The site on this target, a DUF2267 domain-containing protein from Halobacteriales, poses a problem of mixed chemistry. Its helices and loops present aliphatic and aromatic side chains alongside charged groups and exposed backbone. A binder has to cover nonpolar surface while leaving polar atoms either paired or open to water.

The target sequence is: MTDNDSRDRGILTPADRAFLRGDATHESDQSAYDARYRIRKRLRDAVLDLALLFERMEPRDRDRVFADEALDEPLVDALAFFYLGVGAGDRSRKATFLEAIYRAERRRADGECHVSATFEVERTAAAVDDALAKIAEGAYQELSEEELRAFAHYCGERGDVLDDLR

The starting design, a helical minibinder of 82 residues, is: SNLSREEIQEKLRELEEMIERIEEEAEAAGGTKFDPEAQREFFERAFELMRILQEQGSAEAKAGEREALAIMKEFRDMLAKQ

Here is the predicted structure of the unmutated complex.
Amino acid sequence: MTDNDSRDRGILTPADRAFLRGDATHESDQSAYDARYRIRKRLRDAVLDLALLFERMEPRDRDRVFADEALDEPLVDALAFFYLGVGAGDRSRKATFLEAIYRAERRRADGECHVSATFEVERTAAAVDDALAKIAEGAYQELSEEELRAFAHYCGERGDVLDDLR
Amino acid sequence: SNLSREEIQEKLRELEEMIERIEEEAEAAGGTKFDPEAQREFFERAFELMRILQEQGSAEAKAGEREALAIMKEFRDMLAKQ
């Protein structure tokens, strides 16, 4: 175990984590290729294990794990990672997540219930441009919630954007 | 550079204190307008904090991003009520 990672092995080994962080040195391109190959195999097995946990894990044990607030942000990232990965096959991201919600809500209800869920994803480049114009004019009260969020993300992608507004 | 958990919380507290000062100054002036320069300073500082936290990317930094966004939304809502 390196000083960079005090956690025991989960899905990834400490060496896997060091590789992904860029902390590991590899002797060759083949060694880096082998590391990526192992990580892919571990991810596949982890997904199959998660399906088994969904089916068989005692609810009280599951809830005890997820009650840990340290998992709040990692859970969002894990769901985002799966959302990206679902689209790699012939699967609809929306349909897969809605089916997951349906299965989970039926389990929570311990029986039949009406489940109605939907979500919508809108992608528009105009939100950042609109936010820039409003910010340049000092019209902060005109920013929509989507514009505020979009501009905050845009700042992270371009470190010099705030300097340009001065 | 990486901010510690304590440093992130201090930066977030500073943003909240800025809002409080802006409200107090507006109320003292009759409650009509928030100072435009103070608004600019708040959002510039808030967006700079967002940039730093996004670059850092740790779990603590991501939690800080969500809180900073919530603070910005709170102030935006206050401005919209004028």

Every structure and binding effect described here is a computed prediction, and nothing has been measured. The binder meets the target through its second and third helices. Each design is made from the current lead and compared with it, beginning with the starting sequence.

## Design 1: position 44

Changing the binder's glutamate 44 to aspartate leaves predicted binding about the same. On the second helix, Glu44 forms a salt bridge with the target's Arg166. Aspartate keeps the charge but is one methylene shorter and only grazes that arginine, which suggests that the bridge contributes little, as is common for ion pairs exposed to water. The starting design remains the lead.

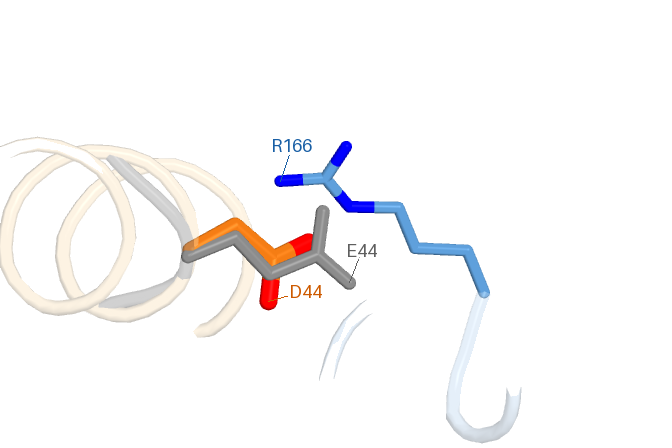
Glutamate 44 to aspartate beside the target's Arg166, with the old side chain in gray, the new one in orange and the target in blue. Only one of the repeated predictions is pictured each time, with dashes for its possible hydrogen bonds; only those that persist from model to model count as bonds in the text.

## Design 2: position 69

With leucine 69 to asparagine, on the third helix, the design is predicted to bind worse. Leu69 rests against the target's Leu148 and Arg149. The variant has no reliable modelled pose, so its contacts cannot be read, but a polar amide is plausibly a poor substitute for hydrocarbon next to a target leucine. Leu69 stays.

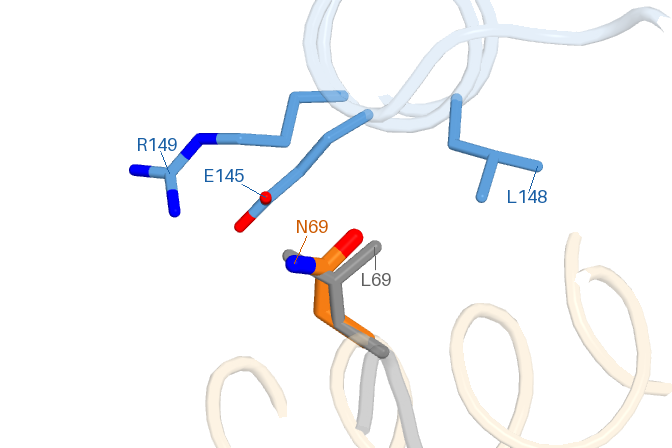
Leucine 69 to asparagine, with the target's Glu145, Leu148 and Arg149.

## Design 3: position 63

The replacement of alanine 63 to serine comes out about level in the prediction. Both small side chains touch the target's Glu73 from the third helix, and the added hydroxyl finds no hydrogen bond across the interface. Elsewhere, the binder's Arg51 loses contact with the target's Gly159 at no evident net cost. The lead is unchanged.

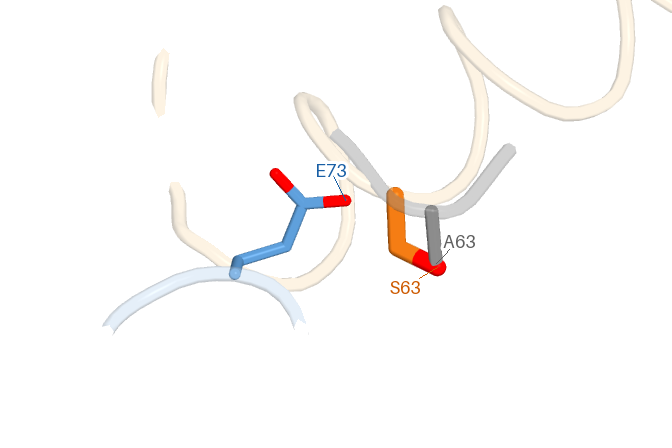
Alanine 63 to serine, next to the target's Glu73.

## Design 4: position 79

Taking leucine 79 to valine gives what is expected to be a weaker binder. Near the end of the third helix, Leu79 lies against the target's Tyr140 and Gln141. The variant cannot be placed with confidence, so any explanation is tentative: valine has less reach, and its branching close to the backbone suits a helix less well. Leucine is kept.

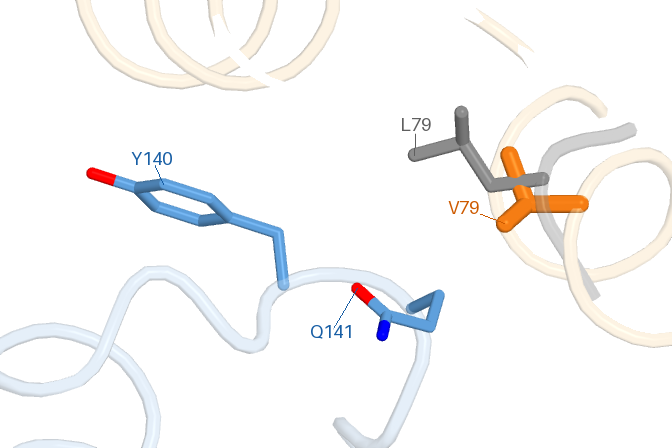
Leucine 79 to valine, with the target's Tyr140 and Gln141.

## Design 5: position 51

Here the replacement is arginine 51 to glycine, and the design is predicted to bind better. Arg51, on the second helix, packs against the target's Gly159, whereas Gly51 only brushes Ala152 and Gly156. The binder's Gln54 gives up its hydrogen bonds to the backbone of those last two residues and gains contact with the target's His153.

Glycine usually destabilizes a helix, and the contacts alone do not explain the gain. One possibility is that removing a long side chain lets the binder settle more comfortably against this flat stretch of target. This design becomes the current lead.

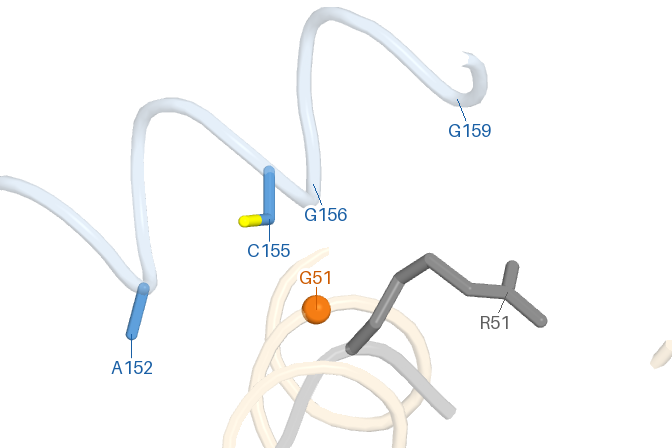
Arginine 51 to glycine, facing the target's Ala152, Cys155, Gly156 and Gly159.

## Design 6: positions 62 and 69

Combining lysine 62 to glycine with leucine 69 to glutamate, both on the third helix, gives a design that comes out behind in the prediction. Lys62 touches the target's Glu73 and pairs with Asp77, while glycine makes no lasting contact. Glu69 forms a salt bridge with the target's Arg149, but leaves Leu148 and sits near the like charge of Glu145.

The binder's Arg66 also loses its bridge to the target's Glu73, and Arg40 and Leu79 lose packing on the target's Tyr140 and Gln141, respectively. The blame cannot be divided, although the result agrees with design 2 in favoring a nonpolar residue at 69. Neither replacement is kept.

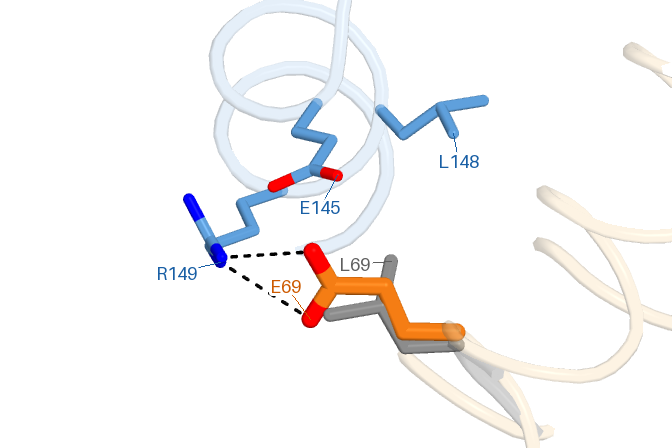
Leucine 69 to glutamate, among the target's Glu145, Leu148 and Arg149.

## Design 7: position 47

The design carrying phenylalanine 47 to tyrosine is expected to be a weaker binder. From the second helix, Phe47 reaches into a hydrophobic patch made of the target's Ile135, Leu148, Phe151, Ala152 and Leu162. Tyrosine keeps much of this, touches Cys155 and hydrogen-bonds to the backbone of Leu148, but no longer packs on Ile135 or Leu148.

The binder's Met72 also loses the target's Leu148, while Gln54 regains a bond to the backbone of the target's Ala152. The new hydrogen bonds apparently fail to pay for burying a hydroxyl and disturbing the packing. Phe47 stays.

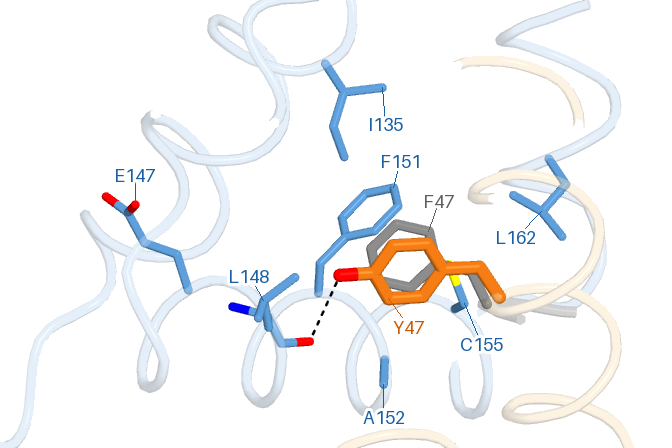
Phenylalanine 47 to tyrosine, surrounded by target residues including Ile135, Leu148, Phe151, Ala152 and Leu162.

## Design 8: positions 50 and 72

With methionine 50 to valine and methionine 72 to phenylalanine, the design is predicted to bind far worse. Met50 on the second helix touches the target's Ala152, and Met72 on the third touches Leu148. No trustworthy pose emerges for the variant. Flexible methionines may fit where a branched valine or a rigid ring cannot, but either replacement could be responsible. Both are dropped.

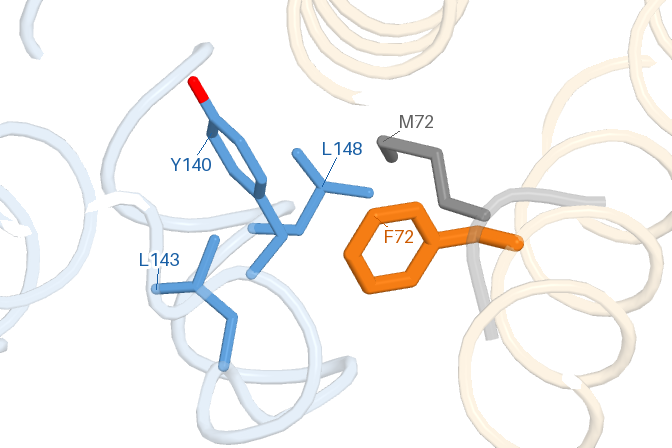
Methionine 72 to phenylalanine, near the target's Tyr140, Leu143 and Leu148.

## Design 9: position 44

Changing glutamate 44 to phenylalanine puts the design ahead in the prediction. The salt bridge to the target's Arg166 disappears, and the ring instead packs against Ile135, Leu162, Leu165 and Arg166 itself. The binder's Arg40 also gains a hydrogen bond to the backbone of the target's Leu165.

Phe44 sits one helical turn from Phe47, so it probably extends the same hydrophobic contact over surface that glutamate leaves unused. This fits design 1, where losing the bridge makes little difference. The design is the new lead, carrying Phe44 and Gly51.

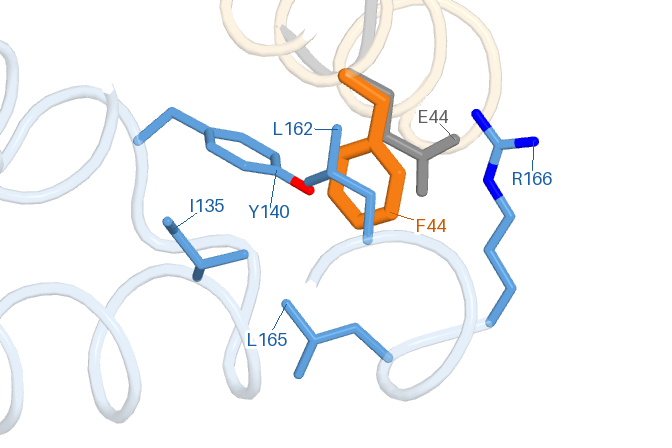
Glutamate 44 to phenylalanine, with the target's Ile135, Tyr140, Leu162, Leu165 and Arg166.

## Design 10: position 43

The replacement of phenylalanine 43 to tryptophan, on the second helix, is expected to give a weaker binder. Both rings lie against the target's Tyr140, but their neighbors shift. The binder's Gln39 leaves Tyr140, Phe44 leaves the target's Ile135, and Arg40 loses its backbone hydrogen bond.

New contacts from the binder's Phe47, Glu48 and Gln54, to the target's Leu165, Leu162 and Arg149 respectively, evidently do not compensate. The larger ring may be nudging the helix out of position. Phe43 is retained.

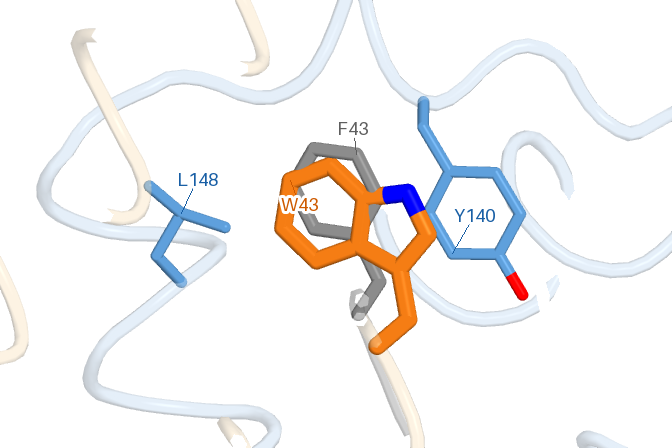
Phenylalanine 43 to tryptophan, beside the target's Tyr140 and Leu148.

## Design 11: positions 47 and 63

Pairing phenylalanine 47 to methionine with alanine 63 to glycine yields a design predicted to bind worse. Met47 still reaches the target's Leu148, Phe151 and Ala152 but misses Ile135 and Leu162, and Gly63 hardly meets the target's Glu73. The binder's Phe43 picks up the target's Ile135, Leu143 and Leu148, while Gln54 loses a hydrogen bond to the target's His153 and Lys73 loses packing on the target's Glu145.

Methionine may fill the patch less completely than phenylalanine, and glycine may loosen the third helix, but the effects cannot be separated. The current lead stands.

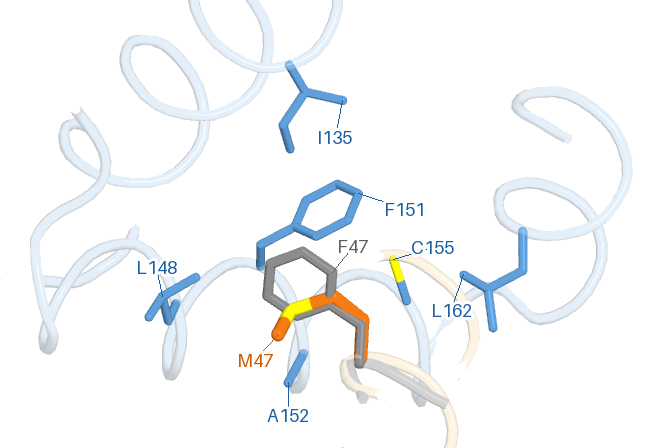
Phenylalanine 47 to methionine, amid the target's Ile135, Leu148, Phe151, Ala152, Cys155 and Leu162.

## Design 12: position 40

With arginine 40 to leucine, the design comes out behind in the prediction. Arg40, on the second helix, donates a hydrogen bond to the backbone of the target's Leu165. Leucine cannot do so and only skims Tyr140, so this position probably offers a nonpolar side chain little to bury itself against. The replacement is not kept.

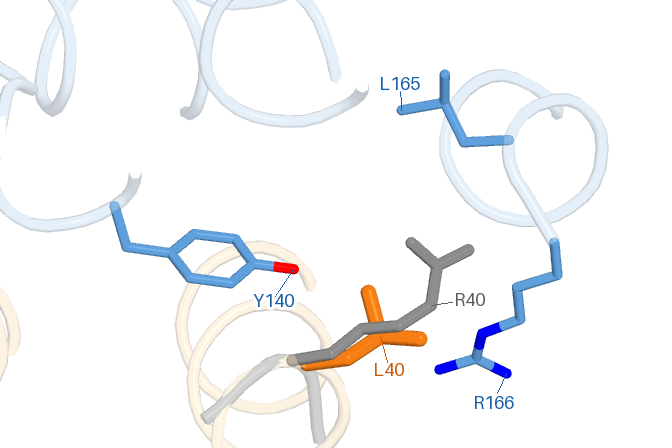
Arginine 40 to leucine, with the target's Tyr140, Leu165 and Arg166.

## Design 13: positions 40 and 54

Making arginine 40 to glutamine together with glutamine 54 to alanine gives what is expected to be a stronger binder. Gln40 lacks the bond to the target's Leu165 and only lightly touches Tyr140 and Arg166. Further along the second helix, Ala54 keeps the packing on the target's His153 but gives up the hydrogen bond, and the binder's Glu65 now forms one with that histidine.

The Arg40 bond is therefore dispensable in this combination. Glutamine may suit an exposed position better than leucine, and alanine may make room for Glu65, but neither can be credited alone. Both pass into the new lead.

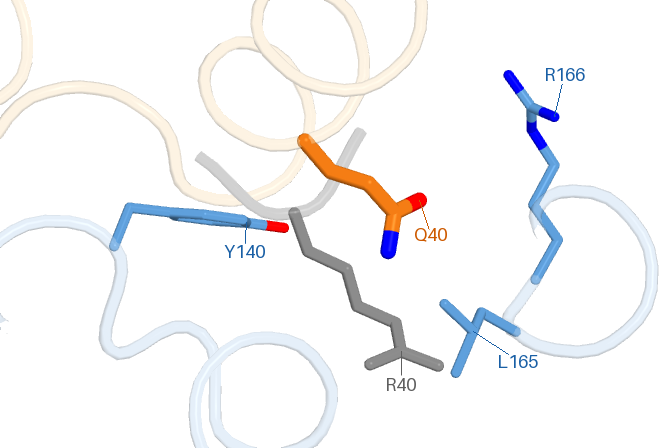
Arginine 40 to glutamine, near the target's Tyr140, Leu165 and Arg166.

## Design 14: position 51

The design with glycine 51 to tryptophan is predicted to bind worse. Where glycine barely meets the target, the indole packs on Gly156. However, the binder's Glu55 loses contact with that same target glycine, and both Ala54 and Glu65 lose the target's His153. The bulky ring probably holds this end of the helix away, consistent with the gain on removing arginine here. Gly51 stays.

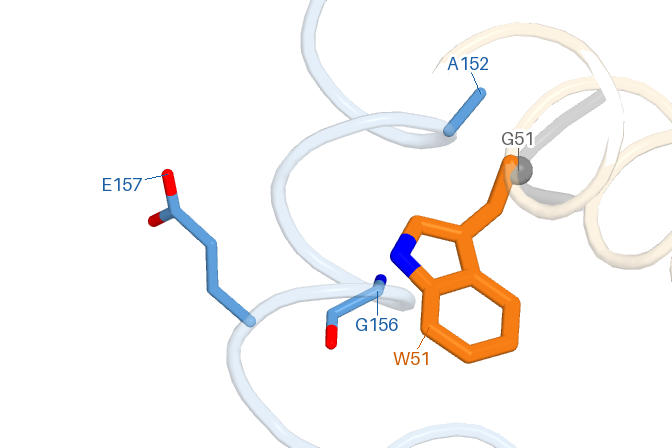
Glycine 51 to tryptophan by the target's Ala152, Gly156 and Glu157, with the old binder laid onto the new pose.

## Design 15: positions 51 and 65

With glycine 51 to lysine and glutamate 65 to lysine, the design falls far behind in the prediction. Lys51 lies along the target's Cys155, Gly156 and Gly159 and hydrogen-bonds to the backbone of Gly159. On the third helix, Lys65 loses glutamate's bond to the target's His153 and finds no stable partner.

The binder's Ala54, Glu55 and Leu69 lose the target's His153, Gly156 and Glu145, respectively, although Gln40 and Leu79 gain packing on the target's Tyr140 and Gln141. Crowding at 51 and charge reversal at 65 could both contribute. Neither is carried forward.

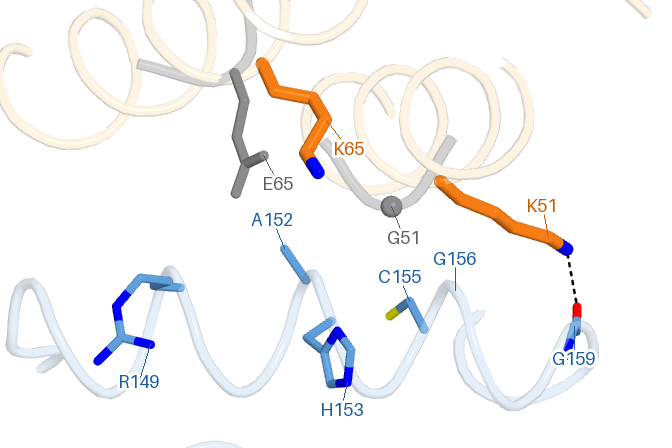
Glycine 51 to lysine and glutamate 65 to lysine, with target residues including Arg149, His153, Cys155, Gly156 and Gly159.

## Design 16: position 76

Changing arginine 76 to serine, on the third helix, is expected to make a weaker binder. Arg76 packs on the target's Gln141 and hydrogen-bonds to the backbone of Leu143. Serine bonds to the backbone of both Tyr140 and Leu143, but gives up the packing.

The binder's Ala54 and Glu65 lose the target's His153, and Lys73 loses its salt bridge to the target's Glu145, while Glu48 and Leu79 gain contacts with the target's Leu162 and Gln141. The binder may have to tilt for so short a side chain to reach. Arg76 is kept.

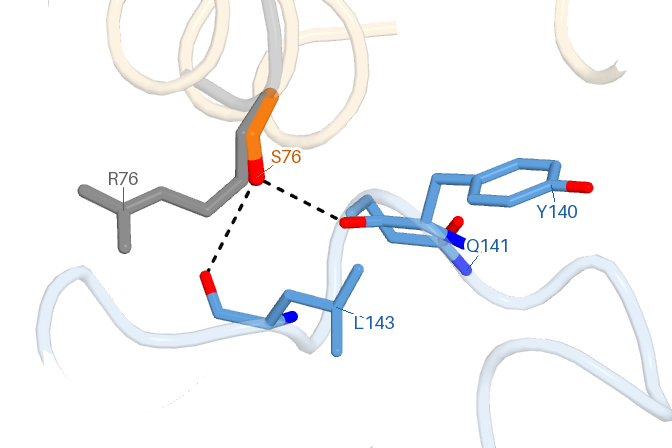
Arginine 76 to serine by the target's Tyr140, Gln141 and Leu143, with the old binder laid onto the new pose.

## What the target wants

The best design overall is design 13, which carries Gln40, Phe44, Gly51 and Ala54. It is predicted to bind far better than the start, with a confidently modelled interface.

Its sequence is: SNLSREEIQEKLRELEEMIERIEEEAEAAGGTKFDPEAQQEFFFRAFELMGILAEQGSAEAKAGEREALAIMKEFRDMLAKQ

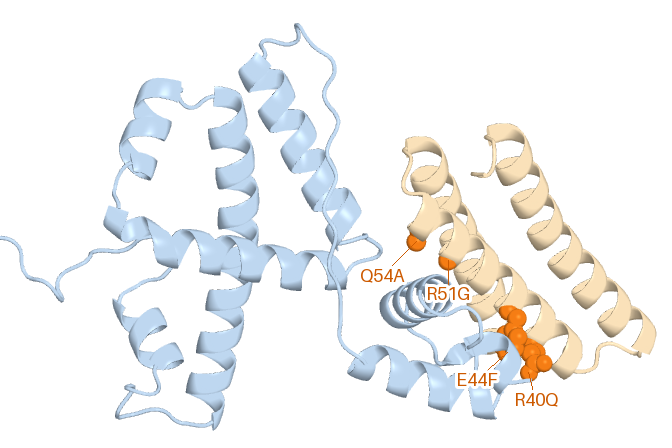
The whole final complex, with the target in pale blue, the binder in pale orange and the side chains that differ from the start as orange spheres.

The predictions favor a hydrophobic center built on the binder's second helix. Phe44 and Phe47 together cover the target's Ile135, Leu148, Phe151, Ala152, Leu162 and Leu165, while Phe43 meets Tyr140. The binder's Met50, Leu69 and Met72 flank this center, and leucine is preferred to valine at 79. Where the binder passes the target's Ala152 to Gly156, small residues are favored: glycine at 51 and, on the evidence of a paired replacement, alanine at 54 with glutamine at 40.

Around the edge, the favored design places polar groups within reach of partners. The binder's Glu41 pairs with the target's Arg166, Glu65 with His153, Lys73 with Glu145, and Arg76 with the backbone of Leu143. The predictions argue against polar groups at 47 or 69, extra bulk at 43 or 51, leucine at 40 and a short side chain at 76. They also warn against adding a hydrogen bond or salt bridge at the expense of the packing around it.